The target was an AraC effector-binding domain-containing protein.

Target sequence: MEIETISMPELVCIGLSVRGAWHELPEKVPAGWQRLFAATGDAEHFLEVSRKQPDGAYIEFLGFLASRKTEIPPGLERHVVAAGRYLRLVHEGPLAEIADGFARLHAHAAATGVRLGDLKLDFGYRRGLPDTPHELYVAVEQTPPALGGPAPGSSG

Starting minibinder sequence: MKQVFLQTPYGLIKLIVKDGRIVKLIVLASSFPITPELIARYREALQRVLEEAERRGEEATDEELRRVLEELMEEDEAAYEAAEAQ

Backbone model:
Amino acid sequence: MEIETISMPELVCIGLSVRGAWHELPEKVPAGWQRLFAATGDAEHFLEVSRKQPDGAYIEFLGFLASRKTEIPPGLERHVVAAGRYLRLVHEGPLAEIADGFARLHAHAAATGVRLGDLKLDFGYRRGLPDTPHELYVAVEQTPPALGGPAPGSSG
Amino acid sequence: MKQVFLQTPYGLIKLIVKDGRIVKLIVLASSFPITPELIARYREALQRVLEEAERRGEEATDEELRRVLEELMEEDEAAYEAAEAQ
């Protein structure tokens, strides 16, 4: 599995958010998926957007890509992820191992002097949460650390 | 290898491009079912955009690719919805 730095465009999403401390997420996130799947009819490909908050809590947005003009179904909301740069890992293992994939992204950043932000993207979810390939992204901070090594090569 | 992300109102598609050829088209998200047949058609259409740009001595822009993809996905989303209404 190869880790790469990648640029992502702005993402416009429709879905719902759950908020919790780290230890609450194993119950709240599956419940959130159940609510999302019940509220959507035609969407087949889903993502999770995870943001760590200043108070240490996490906001987990569960949703699908849409447009700014797409009508928002009752109970759902629009969420926009700004364009940015990420470390990316393709995860072809089971869903139970996705956390290990994110751990590998963080370990890579530490080893190469790349500062990561609090934003994560996780593409690959399908209805019923089967084991499908996922793409895992962790946002790179735009300003390198003062003591870090040379900047990564040119972005693509 | 080059990775190109194309966001449309109907979905997010990633292209893996090597030496002017689309070697892989991956559906990251969509608002309607995208079958392997549709993937093949999208790949062929986007490949033609790359080849036309090469004939002009240029690289196709992401916006050119995105517009072609959006038009295709719009037609197919409409067809899917029409079939669901029947």

All structures and binding outcomes described here were computed predictions, not laboratory measurements.

## Design 1: position 14

The first edit changed lysine 14 to arginine in the binder's second strand. The starting design could not be placed reliably on the target, so Lys14 had no assignable partners. Predicted binding was reduced. The variant's placement was also uncertain, leaving no contacts to explain the loss.

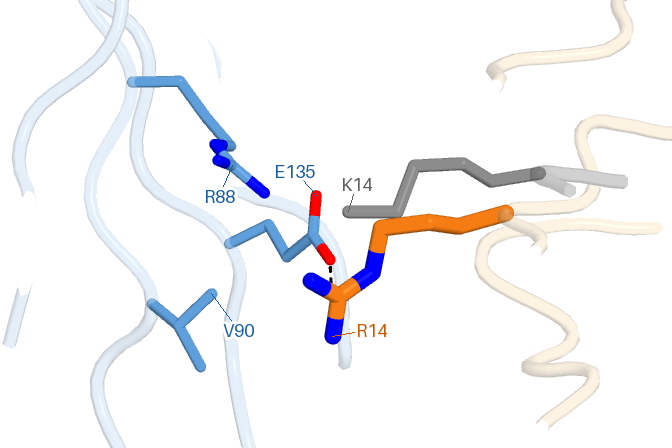
Lysine 14 to arginine, with the old side chain in gray, the new one in orange, and target Arg88, Val90 and Glu135 in blue. The close-ups each come from a single predicted structure, whose polar contacts are dashed; the text follows the consensus of the predictions, so the two can differ.

## Design 2: position 32

In a loop of the starting design, phenylalanine 32, with no defined contacts, went to isoleucine. This reduced predicted binding. The binder still lacked a settled position, and the edit was dropped.

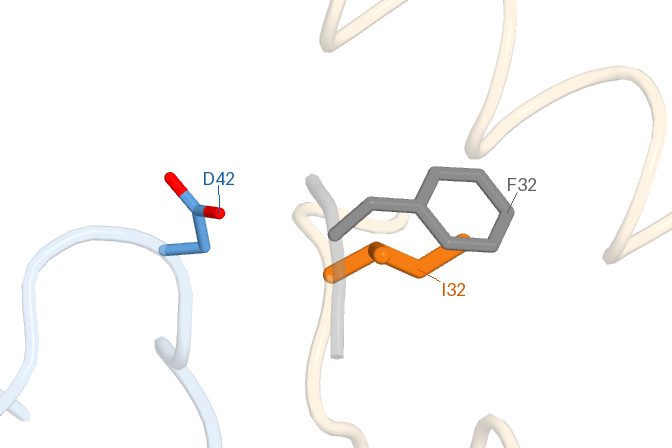
Phenylalanine 32 to isoleucine, with target Asp42.

## Design 3: position 12

Leucine 12, a second-strand residue whose partners were likewise undetermined, was changed to phenylalanine. Predicted binding was reduced relative to the start. No dependable complex emerged to show why, and the binder kept its leucine.

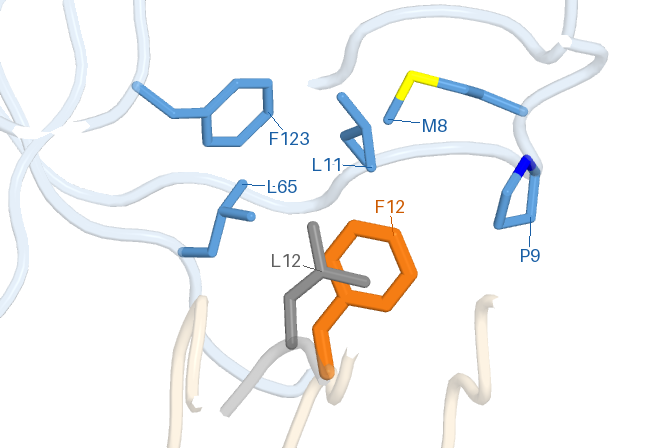
Leucine 12 to phenylalanine, with target Met8, Pro9, Leu11, Leu65 and Phe123.

## Design 4: position 81

This design changed glutamate 81 to threonine in the binder's second helix, removing a charge with no known partner. Predicted binding was essentially unchanged, so the start remained the running best. Thr81 made no consistent contact with the target, which may be why the edit mattered little.

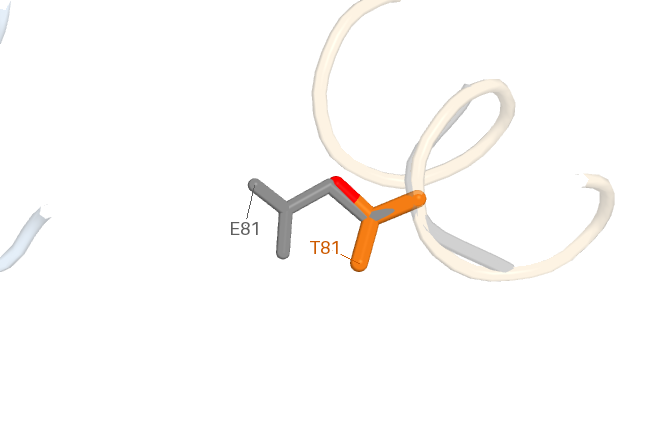
Glutamate 81 to threonine, with the old binder laid onto the new pose and no target residue near enough to draw.

## Design 5: position 5

In the binder's first strand, phenylalanine 5, which had no reliable contacts to inspect, became glutamine. The result was reduced predicted binding, and phenylalanine stayed. Losing hydrophobic surface may have hurt, but neither complex was defined well enough to tell.

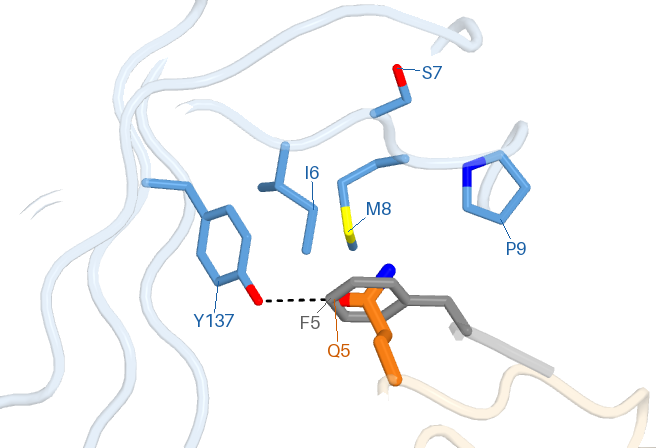
Phenylalanine 5 to glutamine, with target Ile6, Met8, Pro9 and Tyr137.

## Design 6: positions 7 and 61

Two binder edits came together: glutamine 7 to glutamate in the first strand and threonine 61 to serine in a loop. Neither old residue had established partners. Predicted binding improved, and this design became the running best.

The interface could now be read. Binder Glu7 lay against target Pro9, although it also sat near the like charge of target Glu10, while binder Ser61 had no persistent target contact. Position 7 was thus the one at the interface, but neither edit was tested alone, and the gain belonged to the pair.

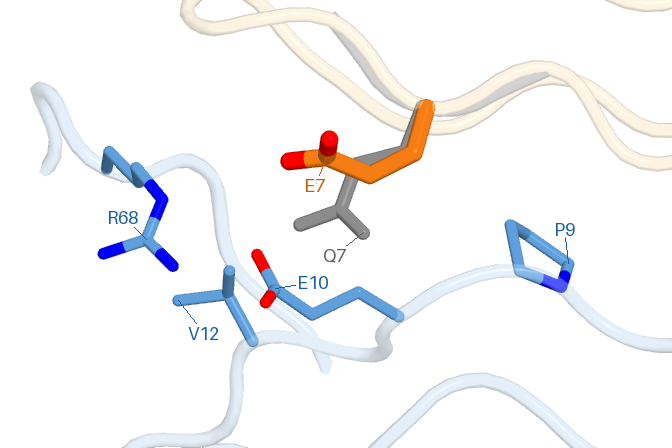
Glutamine 7 to glutamate, with the old binder laid onto the new pose beside target Pro9, Glu10, Val12 and Arg68.

## Design 7: position 3

The next edit shortened glutamine 3 to asparagine in the binder's first strand. Gln3 had hydrogen-bonded to target Glu4 and rested against target Ile6. Predicted binding was improved, and the edit was carried forward. Asn3, one methylene shorter, kept the hydrogen bond but gave up the packing, so the contacts alone did not account for the gain.

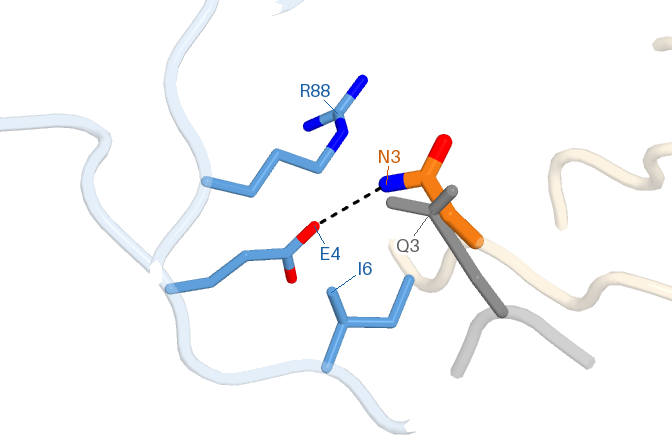
Glutamine 3 to asparagine, with target Glu4, Ile6 and Arg88.

## Design 8: position 14

Lysine 14 to arginine was tried on the new running best, where binder Lys14 formed a salt bridge with target Glu135 close to the positive charge of target Arg88. The edit improved predicted binding and was kept.

Arg14 had the same partner and the same like-charged neighbour, while binder Asn3 lost its hydrogen bond to target Glu4. The broad guanidinium group may have met the carboxylate of Glu135 with better geometry than lysine's amine. Since the same edit had hurt in design 1, any such advantage presumably depended on the binder already being seated at this site.

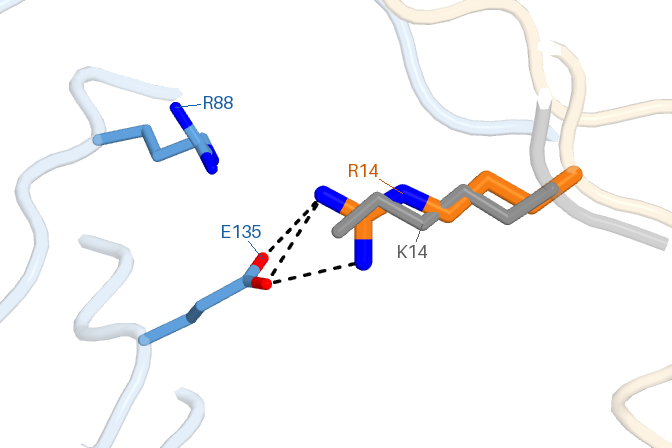
Lysine 14 to arginine, with target Arg88 and Glu135.

## Design 9: positions 5 and 77

This design combined phenylalanine 5 to tyrosine with glutamate 77 to isoleucine. Binder Phe5 had covered target Ile6, Met8 and Pro9, and Glu77, in the binder's second helix, had lain against target Lys69 in a salt bridge. Predicted binding was greatly reduced, and both edits were discarded.

The binder shifted. Tyr5 kept target Ile6 and Met8, exchanged Pro9 for Tyr137, and hydrogen-bonded to target Arg88 and Tyr137. Ile77 had no stable contact. Elsewhere, binder Asn3, Leu12 and Val27 picked up target Glu4, Phe123 and His45 respectively, but binder Tyr10 left target Lys69, and binder Leu12 and Leu28 left target Leu65. The new hydroxyl may have drawn the binder out of place, the lost salt bridge may have released it, or both.

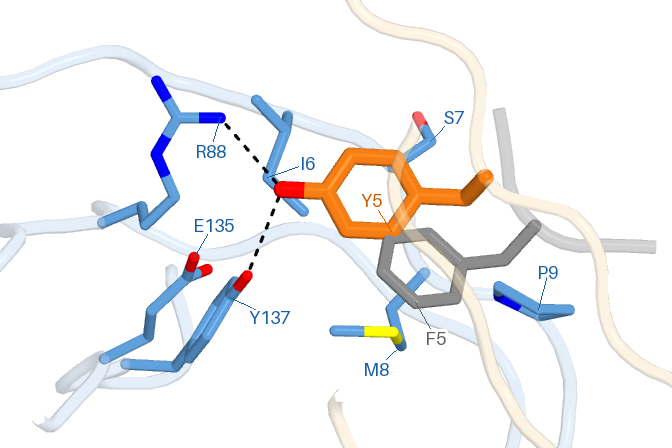
Phenylalanine 5 to tyrosine, with target Ile6, Met8, Pro9, Arg88 and Tyr137.

## Design 10: positions 10 and 81

Tyrosine 10 to arginine was paired with glutamate 81 to histidine. Tyr10, in a binder loop, had leaned on target Lys69, whereas binder Glu81 had no regular partner. Predicted binding was sharply reduced, and the running best stood. The variant could no longer be placed with confidence. Repulsion between Arg10 and the target's lysine was a plausible cause, though the histidine's share could not be separated.

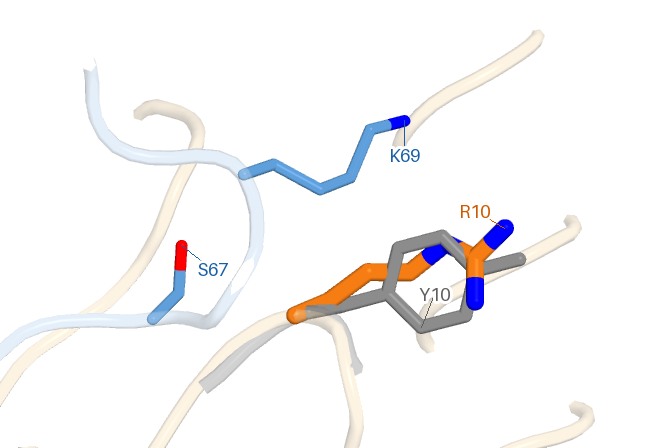
Tyrosine 10 to arginine, with the variant laid onto the earlier pose beside target Ser67 and Lys69.

## Design 11: position 27

In the binder's third strand, valine 27, which made no lasting contact with the target, was changed to serine. A large reduction in predicted binding followed, so valine was retained.

Ser27 did not engage the target either, yet the binder moved, and its Glu7 and Glu77 lost their packing against target Pro9 and Lys69 respectively. Valine is hydrophobic and well suited to strands, so it may have supported the fold that held those residues in position.

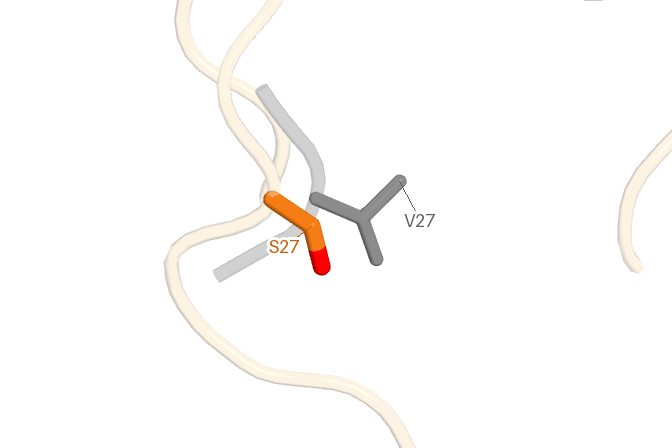
Valine 27 to serine, with no target residue near enough to draw.

## Design 12: position 10

Binder tyrosine 10, lying against target Lys69, was changed to glutamate. Predicted binding improved, making this the running best. Binder Glu10 replaced the ring's packing with a salt bridge to the same lysine. Charge complementarity was the likely reason, and it also fitted the loss in design 10, which had included a positive side chain here.

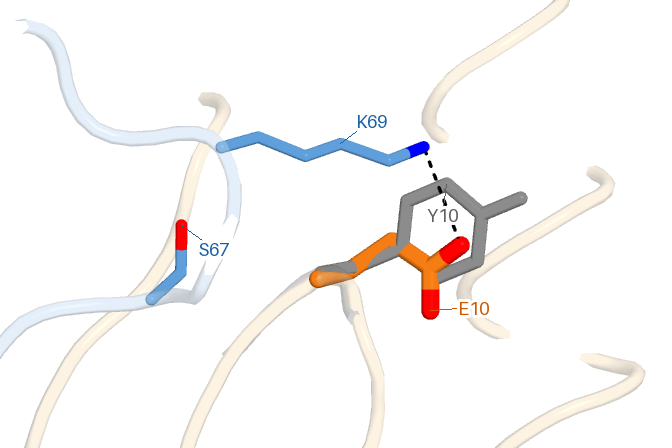
Tyrosine 10 to glutamate, with target Ser67 and Lys69.

## Design 13: position 29

Alanine 29 to serine added a hydroxyl to a third-strand binder residue that nestled against target Leu65 and Ala66. Predicted binding was strongly reduced, and alanine stayed.

Ser29 kept those contacts and added a hydrogen bond to the backbone of target Ala66, but neighbouring binder Leu28 came away from target His45. The new bond probably did not repay that loss and the cost of stripping water from a hydroxyl in a nonpolar spot.

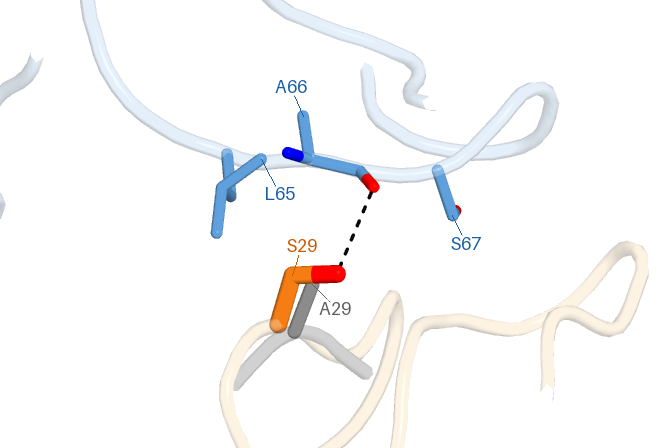
Alanine 29 to serine, with target Leu65, Ala66 and Ser67.

## Design 14: positions 3 and 5

The binder's first strand received two edits, asparagine 3 to tyrosine and phenylalanine 5 to valine. Asn3 had only grazed target Glu4, Ile6 and Arg88, while Phe5 sat on target Ile6, Met8 and Pro9. Together the edits greatly reduced predicted binding, and neither was kept.

In the shifted complex, Tyr3 merely brushed target Ile6 and Val5 scarcely reached target Pro9. Binder Glu7 was no longer near the like-charged target Glu10, but that did not compensate. Valine was probably too short to cover the hydrophobic patch, although this design did not separate the edits.

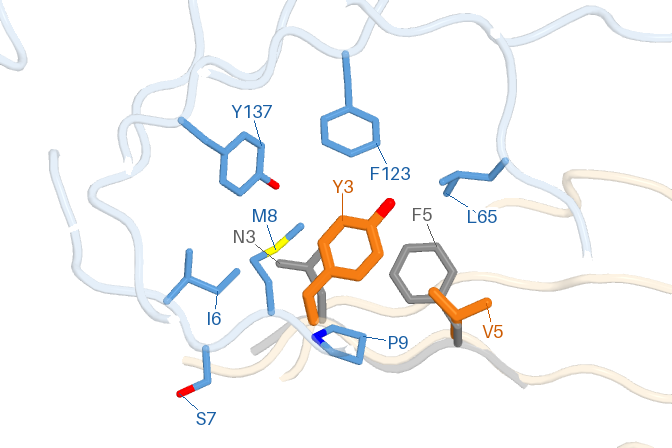
Phenylalanine 5 to valine and asparagine 3 to tyrosine, with the old binder laid onto the new pose beside target Ile6, Met8, Pro9 and Tyr137.

## Design 15: position 14

Binder arginine 14, salt-bridged to target Glu135 and close to target Arg88, was cut back to alanine. Predicted binding was severely reduced, and the edit was rejected. The binder had no well-defined position afterwards. Alanine removed attraction and repulsion alike, so the salt bridge appeared to be worth more than the nearby positive charge cost.

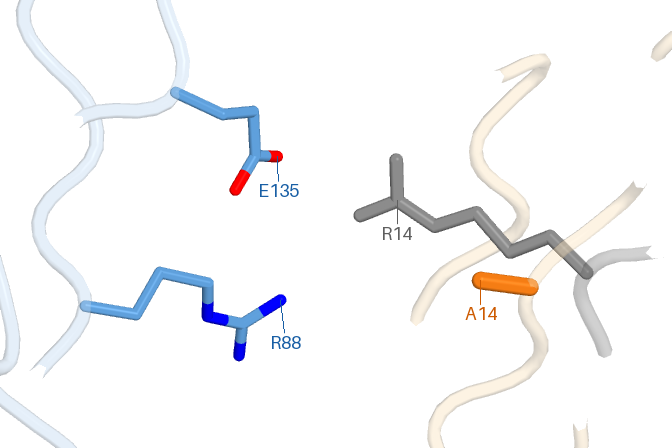
Arginine 14 to alanine, with target Arg88 and Glu135.

## Design 16: position 3

Asparagine 3 to tyrosine was then made alone, replacing a binder residue in only glancing contact with target Glu4, Ile6 and Arg88. Predicted binding was reduced, and Asn3 remained.

Tyr3 packed against target Ile6 and Arg88 and hydrogen-bonded to the latter. Farther off, however, binder Leu28 and Ser31 lost their hold on target His45 and Lys69 respectively, and binder Glu7 drew away from target Glu10. The bulky ring may have gained local contacts at the expense of the overall fit. The milder loss than in design 14 suggested that valine at position 5 had added to the damage there.

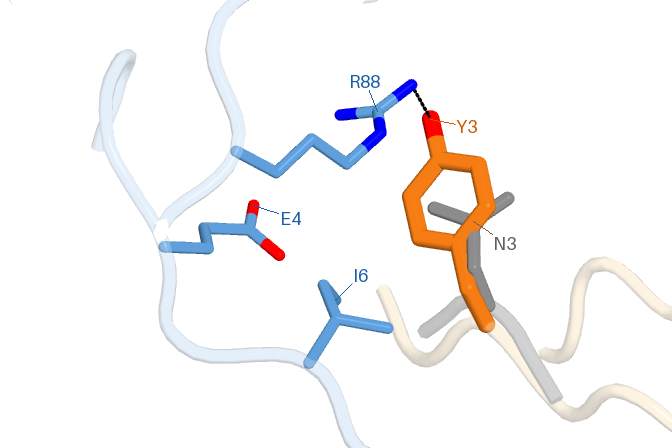
Asparagine 3 to tyrosine, with target Glu4, Ile6 and Arg88.

## Design 17: position 29

Binder alanine 29, whose methyl group met target Leu65 and Ala66, became proline. This reduced predicted binding by a wide margin, leaving the running best in place. No reliable arrangement of the complex remained. Proline lacks an amide hydrogen and restricts the backbone, so it probably distorted the third strand where it met the target.

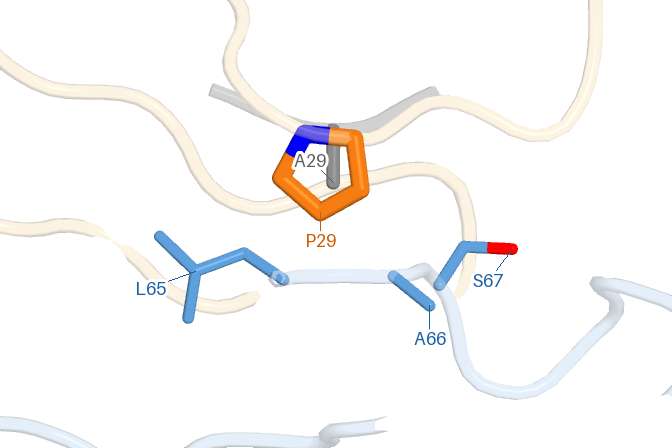
Alanine 29 to proline, with the variant laid onto the earlier pose beside target Leu65, Ala66 and Ser67.

## Design 18: positions 14 and 28

Arginine 14 to phenylalanine came with leucine 28 to tyrosine. Binder Arg14 had paired with target Glu135, and Leu28, in the binder's third strand, had touched target His45 and Leu65. Predicted binding was greatly reduced, and both edits were set aside. The variant found no convincing placement. Losing the salt bridge might have been enough, as design 15 suggested, so the effect of Tyr28 remained unknown.

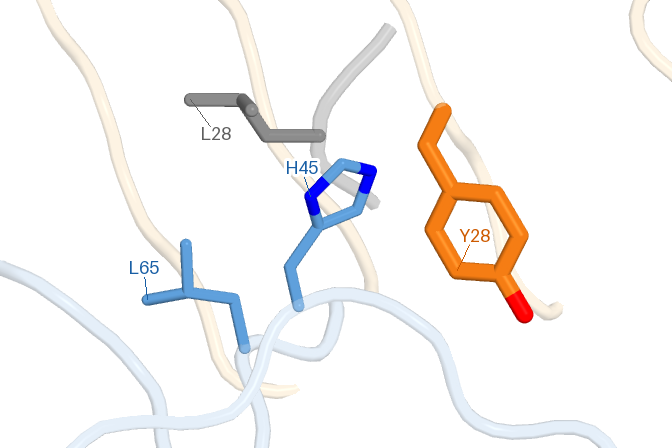
Leucine 28 to tyrosine, with the variant laid onto the earlier pose beside target His45 and Leu65.

## The overall best

Design 12 was the overall best, with a confidently modelled interface and greatly improved predicted binding over the start. It carried glutamine 3 to asparagine, glutamine 7 to glutamate, tyrosine 10 to glutamate, lysine 14 to arginine and threonine 61 to serine.

Final sequence: MKNVFLETPEGLIRLIVKDGRIVKLIVLASSFPITPELIARYREALQRVLEEAERRGEEASDEELRRVLEELMEEDEAAYEAAEAQ

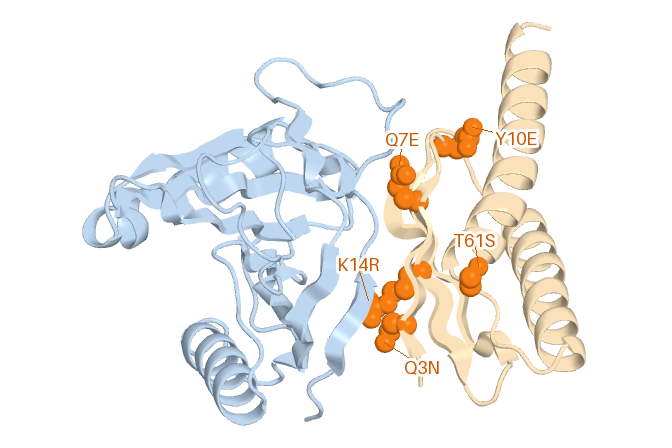
The whole final complex, with the target in pale blue, the binder in pale orange and the side chains that differ from the start as orange spheres.

## What the predictions favored

The predictions favored hydrophobic side chains presented by the binder's strands. Phe5 covered target Ile6, Met8 and Pro9, Leu12 met target Leu11 and Leu65, Leu28 met target His45 and Leu65, and the small Ala29 fitted against target Leu65 and Ala66. Every design that altered one of these binder residues fared worse, though some also carried a second edit.

Alongside that packing, they favored complementary charges: arginine at binder position 14 for target Glu135, and glutamates at binder positions 10 and 77 for target Lys69, which binder Ser31 also touched. In the final complex, binder Glu7 rested on target Pro9 and formed a salt bridge with target Arg68, though its contribution was never isolated. At binder position 3, compact asparagine did better than glutamine or tyrosine.

The changes to avoid, on these predictions, were removing the binder's positive charge at position 14, putting serine or proline at 29, enlarging Leu12, replacing Phe5 and, probably, facing target Lys69 with another positive charge. Binder Val27 was worth preserving even without a target contact. New hydrogen bonds did not improve predicted binding when they came at the cost of the existing packing against target His45 or Leu65.